# Fitting a minibinder to integration host factor subunit beta

The binder covers a largely helical surface of bacterial integration host factor subunit beta, along with the edge of a nearby strand and loop. Hydrophobic side chains run along this surface, bordered by polar and charged ones.

Target sequence: MTKADIVESIASQTGLTKVETKAVVEGVFTSIKDALAEGQRIELRGFGVFTVKSRKSRLARNPRTGAPVSLEKRYVPVFKTSPEFQDRVDADMKDPKPKAAKAPKVAKAAKVKKAKKATK

The starting design is a 74-residue minibinder that meets the target with its first and second helices.

Starting sequence: SAEELRRLVERIYRALRDLARENGNRGLLELLLPSADTVVRILGRERGMSDAEIEAVARSAQRMAERVLREANQ

Folding the sequences together gives this model.
């Protein structure tokens, strides 16, 4: 599943154009990345939390001052799912919905509609 | 024009809000608010609007998004 598939699905469900939908999808991801790059926290109820964590902070001594220093501090964007999200995924995996892999079959279904030659 | 862009973004936000509410997708609803400025800028550039026009709409985008997201479904 690609970004284009997500855009198409939302556009179909809302009646928005693909251009309009793509602008929102891209806007959402850009906003998240920008906020995290600024060190902000993004809490999305029912979905999860985006934060920035520092990794592998170790104390060493500056040979010049003797003061403690972290040898290598990295900032890493992380996402933690909410319990509701986790529960939804677990439930759906145990009781699979009708196959929504329509993206490959969408072209085939569209061909059938265009043909207007229903066998029914 | 700035007015056309504002109306367009508002209609987009209503449509996505309604979809998210129907599906119980609270994450989408919460993502829409911080995205408003960026969505305005992307759509404004797609429409060939000047930076000044885009900025005028972007300055009110967050308030528009907050209003739309607090409205009951139409």
């Amino acid at each position: 599943m690609t970004k284009a598939d997500i855009v198409e699905s939302i556009a179909s469900q809302t009646g928005l154009t693909k251009v309009e939908t793509k602008a929102v999808v891209e806007g959402v991801f850009t906003s998240i990345k920008d906020a995290l790059a600024e060190g902000q926290r993004i809490e999305l109820r029912g979905f999860g939390v985006f934060t920035v964590k520092s990794r592998k902070s170790r104390l060493a001594r500056n040979p010049r001052t003797g003061a403690p220093v972290s040898l290598e501090k990295r900032y890493v964007p992380v996402f933690k799912t909410s319990p509701e999200f986790q529960d939804r995924v677990d439930a759906d995996m145990k009781d699979p919905k009708p196959k929504a892999a329509k993206a490959p079959k969408v072209a085939k279904a569209a061909k059938v509609k265009k043909a207007k030659k229903a066998t029914k | 024009s700035a007015e056309e862009l504002r109306r367009l973004v508002e209609r987009i936000y209503r449509a996505l809000r309604d979809l998210a509410r129907e599906n119980g997708n609270r994450g989408l609803l919460e993502l829409l608010l911080p995205s408003a400025d960026t969505v305005v800028r992307i759509l404004g550039r797609e429409r060939g609007m000047s930076d000044a026009e885009i900025e005028a709409v972007a300055r009110s985008a967050q308030r528009m998004a907050e209003r739309v997201l607090r409205e009951a479904n139409q």

Structures and outcomes here are all computed, with each effect judged from a model's assessment of the interface and nothing measured in a laboratory. Each trial alters the working design, the best binder so far, and is compared with it.

## The hydrophobic patch and the strand edge

Trial 1. What does p.Leu16Phe do in the binder's first helix?

Result: It is expected to enhance affinity and is carried forward. Leucine rests against target Leu16 and Val24, while phenylalanine also reaches Ile10 and Thr21. The ring's shape probably suits this hydrophobic patch better than leucine's, although the added contacts need not be the cause.

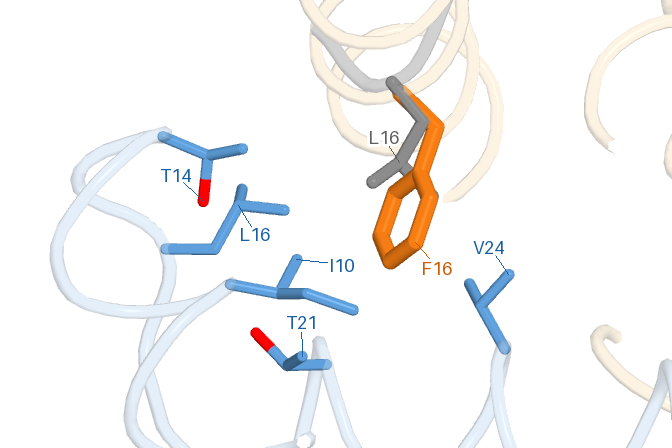
The p.Leu16Phe site, with the old side chain in gray, the new one in orange, and target Ile10, Thr14, Leu16, Thr21 and Val24 in blue. Each close-up shows one of several predicted models, with close polar atoms joined by dashes; some don't hold up in repeat predictions, and the text doesn't count them.

Trial 2. How does p.Glu30Gln, in the second helix, fare?

Result: The variant is predicted to bind better and becomes the working design. Glutamate forms a salt bridge with target Arg45 and a hydrogen bond to its backbone. Glutamine gives up the salt bridge but bonds to the backbone of both Glu43 and Arg45, lying against Leu44 and Arg45. An amide can donate as well as accept hydrogen bonds, which likely suits this exposed backbone.

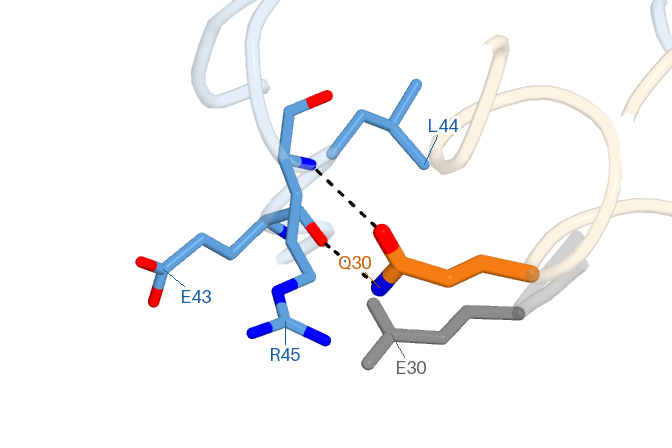
The p.Glu30Gln substitution beside target Glu43, Leu44 and Arg45.

## The central helical face and its flanks

Trial 3. What follows from p.Ser35Asn in the second helix?

Result: The predicted effect is strongly negative. Serine hydrogen-bonds to target Ser31 and the backbone of Gly27 and Val28. Asparagine stays against Gly27 but bonds to the Val24 backbone instead, and binder Pro34 loses its hold on target Ser31. The helices probably approach too closely here for a larger side chain.

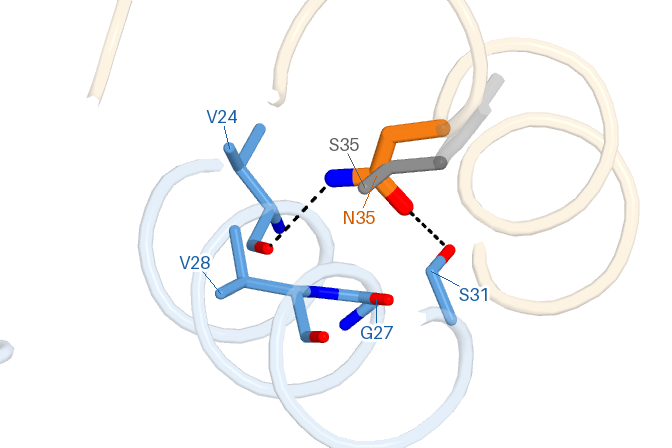
The p.Ser35Asn substitution with target Val24, Gly27, Val28 and Ser31.

Trial 4. How does the first helix respond to p.Phe16Thr?

Result: This is expected to reduce affinity. Threonine only grazes target Leu16 and Val24 and no longer reaches Ile10 or Thr21. It seems too small and polar for the patch, and a salt bridge gained between binder Arg26 and target Glu84 does not compensate.

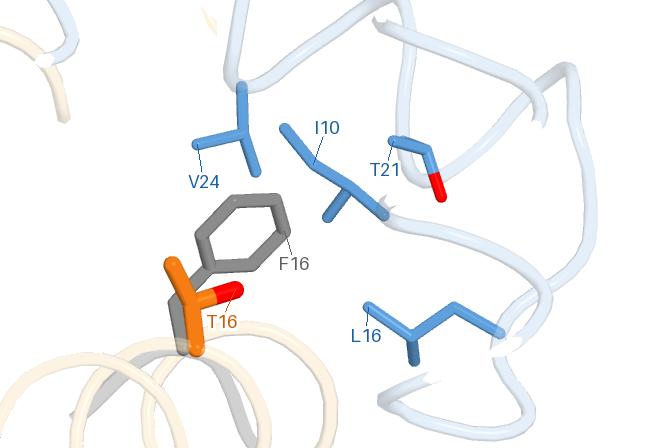
The p.Phe16Thr substitution among target Ile10, Leu16, Thr21 and Val24.

Trial 5. What happens at the strand edge with p.Gln30Asn?

Result: The design is predicted to bind worse. Asparagine loses the bonds to the backbone of target Glu43 and Arg45 and merely brushes Leu44. Binder Ser35 also loses some hydrogen bonding. With one methylene fewer, the amide apparently falls short of the strand.

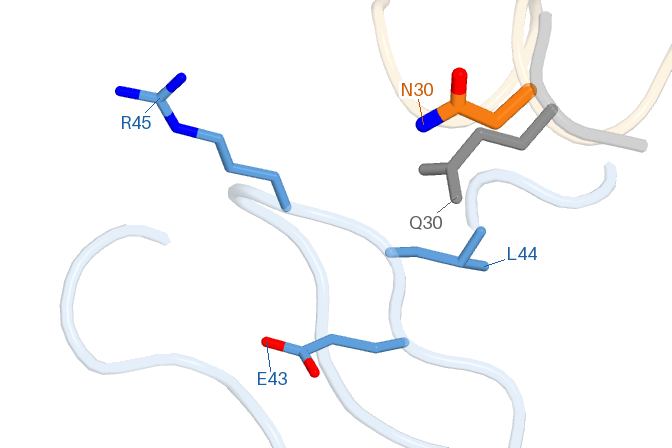
The p.Gln30Asn substitution near target Glu43, Leu44 and Arg45.

Trial 6. What is the effect of p.Leu32Ala in the second helix?

Result: It is expected to reduce affinity sharply. Leucine makes only glancing contact with target Val24, yet with alanine the binder cannot be placed reliably. Direct contacts do not explain this; leucine may support the binder's own fold.

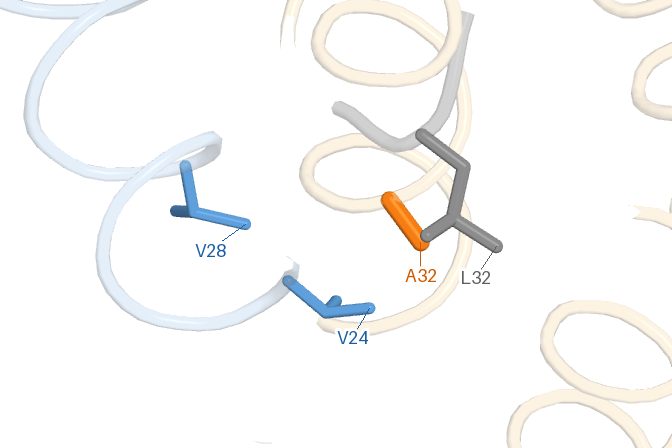
The p.Leu32Ala substitution with target Val24 and Val28.

Trial 7. How does p.Val39Met, farther along that helix, compare?

Result: The variant is predicted to bind far worse. Both side chains touch target Ala23 and Val24, so the contacts offer no explanation. Long, flexible methionine may fit poorly where compact valine sits.

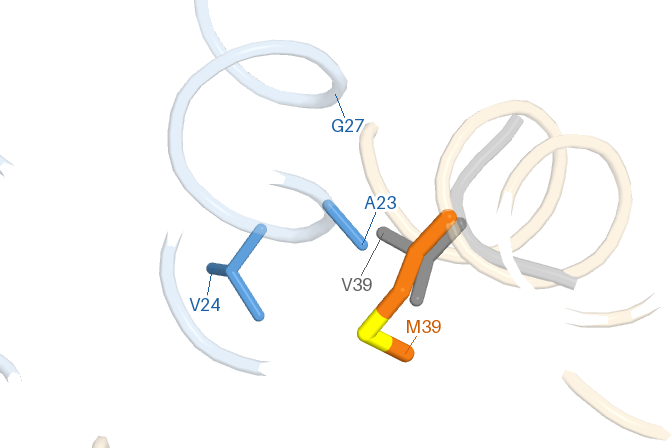
The p.Val39Met substitution facing target Ala23, Val24 and Gly27.

Trial 8. What do p.Phe16Leu and p.Ala72Pro do together?

Result: The predicted effect is negative. Leucine keeps target Leu16 and Val24 but loses Ile10 and Thr21, while binder Arg26 gains a salt bridge to target Glu84. Binder position 72, in a loop, has no lasting target contact either way. Trial 1 makes position 16 the likelier cause, though proline may contribute.

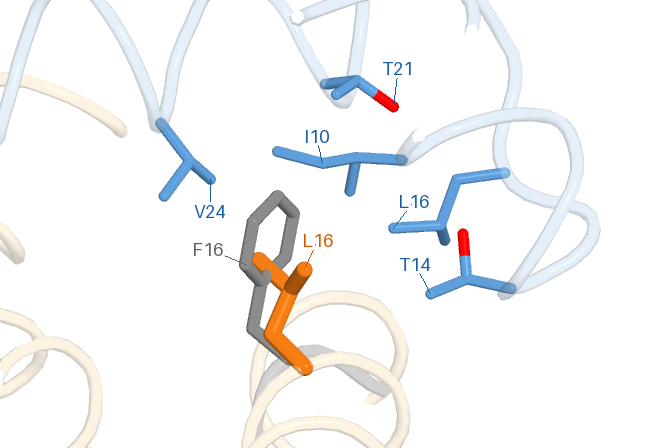
The p.Phe16Leu substitution with target Ile10, Thr14, Leu16, Thr21 and Val24.

Trial 9. What comes of p.Ala15Val in the first helix?

Result: Predicted binding is about the same, and alanine stays. Valine adds target Thr14 to the existing contact with Leu16, suggesting spare room that there is little benefit in filling.

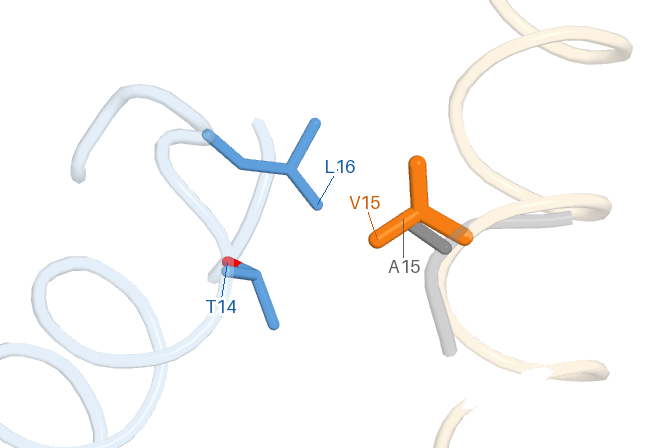
The p.Ala15Val substitution beside target Thr14 and Leu16.

Trial 10. How does the second helix take p.Ser35Trp?

Result: The design is predicted to bind far worse. No dependable arrangement of the complex emerges, so the new contacts are unknown. As with asparagine, crowding of serine's site against target Gly27, Val28 and Ser31 is a reasonable inference.

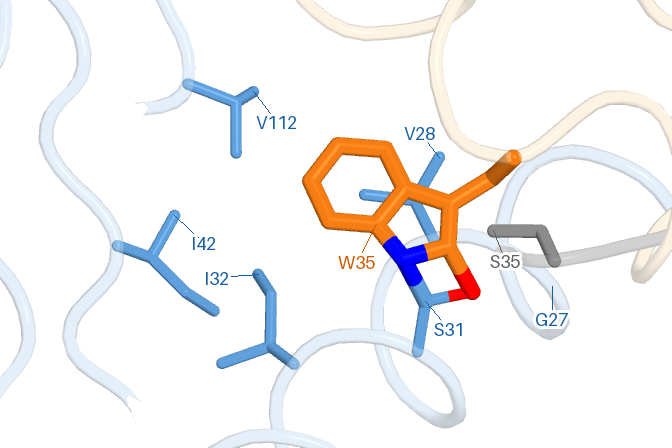
The p.Ser35Trp substitution with target residues including Gly27, Val28, Ser31 and Ile32.

Trial 11. What does p.Leu19Asn do in the first helix?

Result: The predicted effect is neutral, and leucine is retained. Leucine lies against target Gln13 and Thr14, asparagine against Thr14 alone. This polar rim appears not to require a hydrophobic partner.

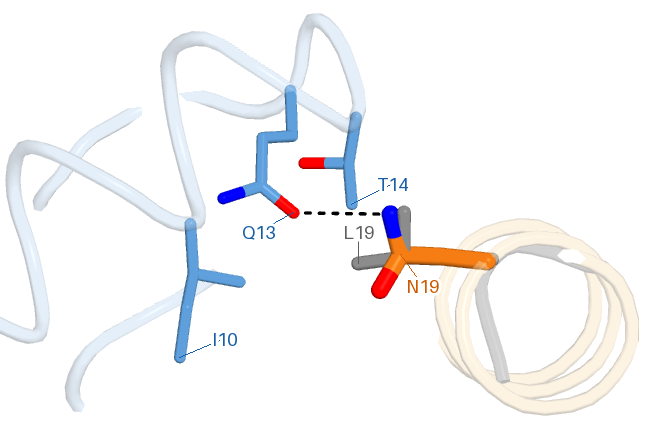
The p.Leu19Asn substitution near target Ile10, Gln13 and Thr14.

Trial 12. What about p.Tyr13His in the same helix?

Result: It is expected to reduce affinity. Tyrosine skims target Val24, whereas histidine has no persistent contact. Binder Ser35 also loses hydrogen bonds to target Gly27, Val28 and Ser31, so tyrosine may help position the second helix.

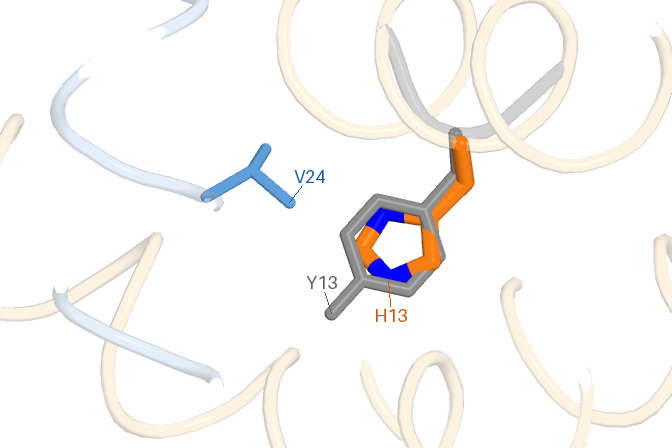
The p.Tyr13His substitution with target Val24.

## The polar rim and the patch it borders

Trial 13. How do p.Ile12Val in the first helix and p.Thr38His in the second fare together?

Result: The pair is expected to enhance affinity, and both join the working design. Valine keeps isoleucine's contacts with target Leu16 and Glu20. Threonine touches target Gly27 and Thr30, while histidine meets Thr30 and Ser31 and hydrogen-bonds to Asp34. Nearby, binder Ser35 trades its Gly27 contacts for packing against target Val28. The bond to Asp34 may help, but neither substitution is tested alone, so neither can take the credit.

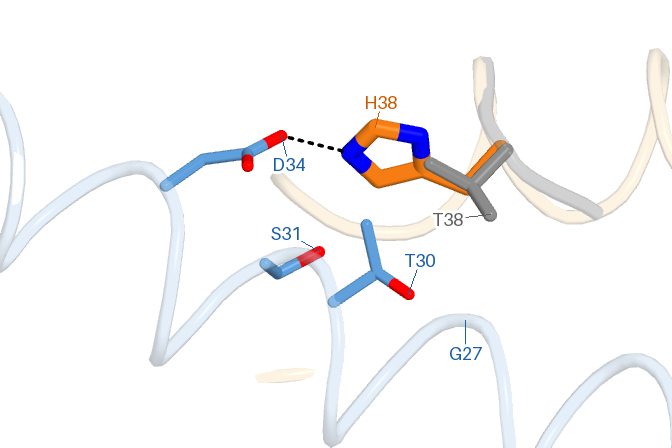
The p.Thr38His substitution with target Gly27, Thr30, Ser31 and Asp34.

Trial 14. What does the charge reversal p.Arg26Glu do early in the second helix?

Result: Predicted affinity is essentially unchanged, so arginine stays. It forms a salt bridge with target Glu84 but lies against the positive Arg45. Glutamate still touches Arg45, shedding both the attraction and the repulsion, which may cancel.

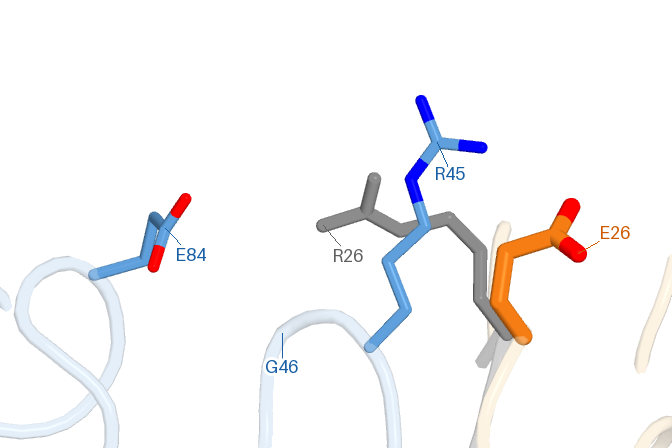
The p.Arg26Glu substitution near target Arg45, Gly46 and Glu84.

Trial 15. What follows from p.Asn25Asp in the loop between these helices?

Result: The predicted effect is neutral, and the substitution is not kept. Asparagine has no stable target contact, and aspartate only brushes target Val106 and Ala107, probably too lightly to matter.

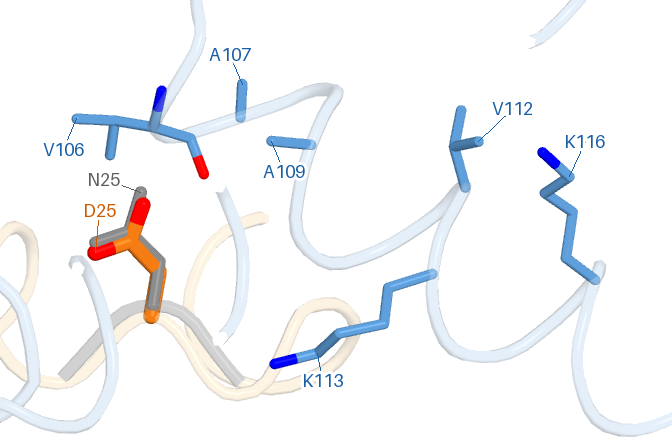
The p.Asn25Asp substitution with target residues including Val106 and Ala107.

Trial 16. How does p.Ala15Arg compare in the first helix?

Result: The variant is predicted to bind about as well, and alanine remains. Both residues contact target Thr14 and Leu16, and arginine adds a hydrogen bond to the Thr14 backbone. As with valine, extra contact at this apparently open site brings little.

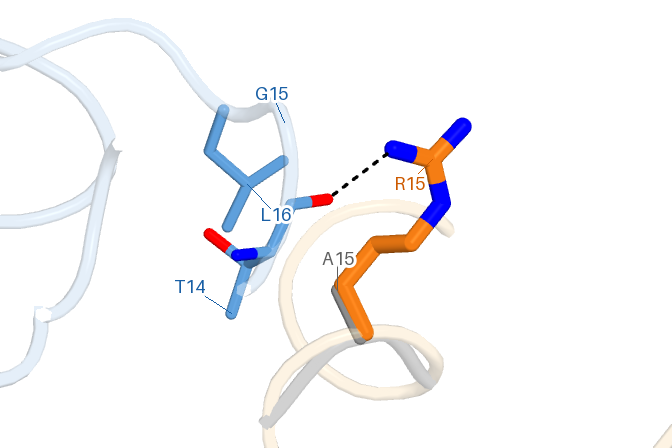
The p.Ala15Arg substitution beside target Thr14, Gly15 and Leu16.

Trial 17. What happens at the hydrophobic patch with p.Phe16Ile?

Result: Expected affinity is about the same, and phenylalanine stays. Isoleucine keeps only target Leu16 and Val24, just as leucine does, so contacts do not explain why it matches phenylalanine when leucine does not. Its branching may matter, or the Val12 and His38 now in the binder.

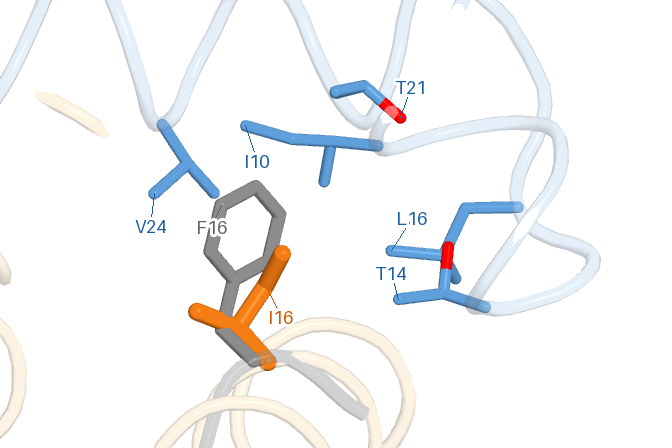
The p.Phe16Ile substitution among target Ile10, Thr14, Leu16, Thr21 and Val24.

Trial 18. What does p.Ile42Glu do in the second helix?

Result: The predicted effect is neutral, and isoleucine is kept. Isoleucine touches target Ala23 and Glu26; glutamate retains Ala23 but brings a like charge near Glu26. Binder His38 loses its bond to target Asp34, while binder Pro34 and Ser35 regain contacts with target Ser31 and Gly27, respectively. These shifts may offset one another.

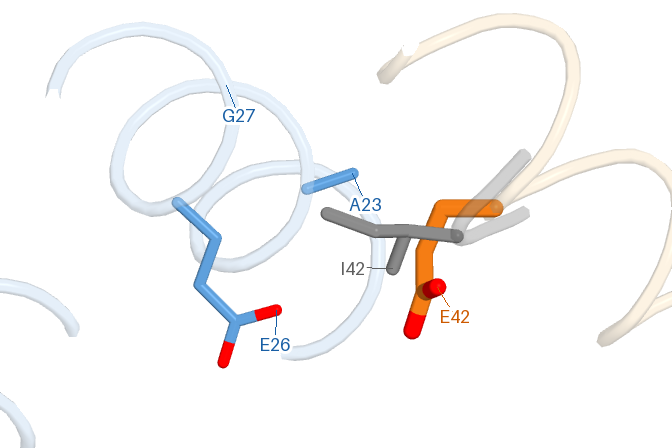
The p.Ile42Glu substitution facing target Ala23, Glu26 and Gly27.

## The interface as a whole

The best design comes from trial 13 and carries p.Ile12Val, p.Leu16Phe, p.Glu30Gln and p.Thr38His. It is predicted to bind far better than the starting design, with a confidently modelled interface.

Final sequence: SAEELRRLVERVYRAFRDLARENGNRGLLQLLLPSADHVVRILGRERGMSDAEIEAVARSAQRMAERVLREANQ

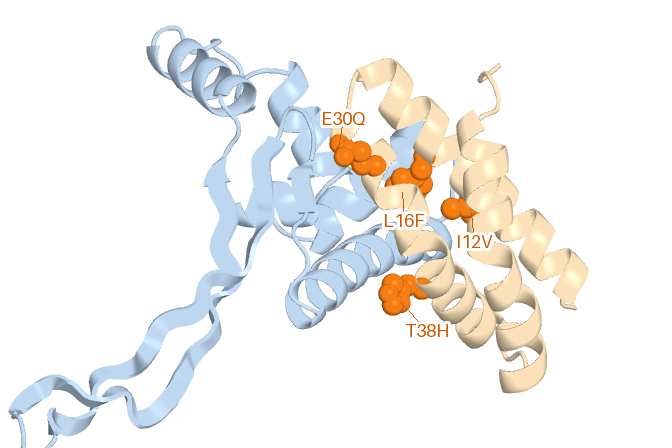
The final complex, with the target in pale blue, the binder in pale orange, and side chains that differ from the start as orange spheres.

The predictions favor a sizeable hydrophobic residue at binder position 16, against target Leu16 and Val24. Phenylalanine outperforms leucine and threonine, and isoleucine matches it in the final background. At the strand edge they favor binder Gln30, an amide long enough to reach the backbone of target Glu43 and Arg45. Along the central target helix they favor the binder's small Ser35 and compact Val39, with the untested Leu31 covering target Val28, Ile32 and Leu44. Binder Val12 and His38 are supported only as a pair.

Binder positions 15, 19, 25, 26 and 42 tolerate the substitutions tried, without predicted gain. The predictions argue against enlarging binder Ser35, putting methionine at 39, shortening Gln30, or trimming Tyr13 and Leu32, which appear to matter despite scarcely meeting the target.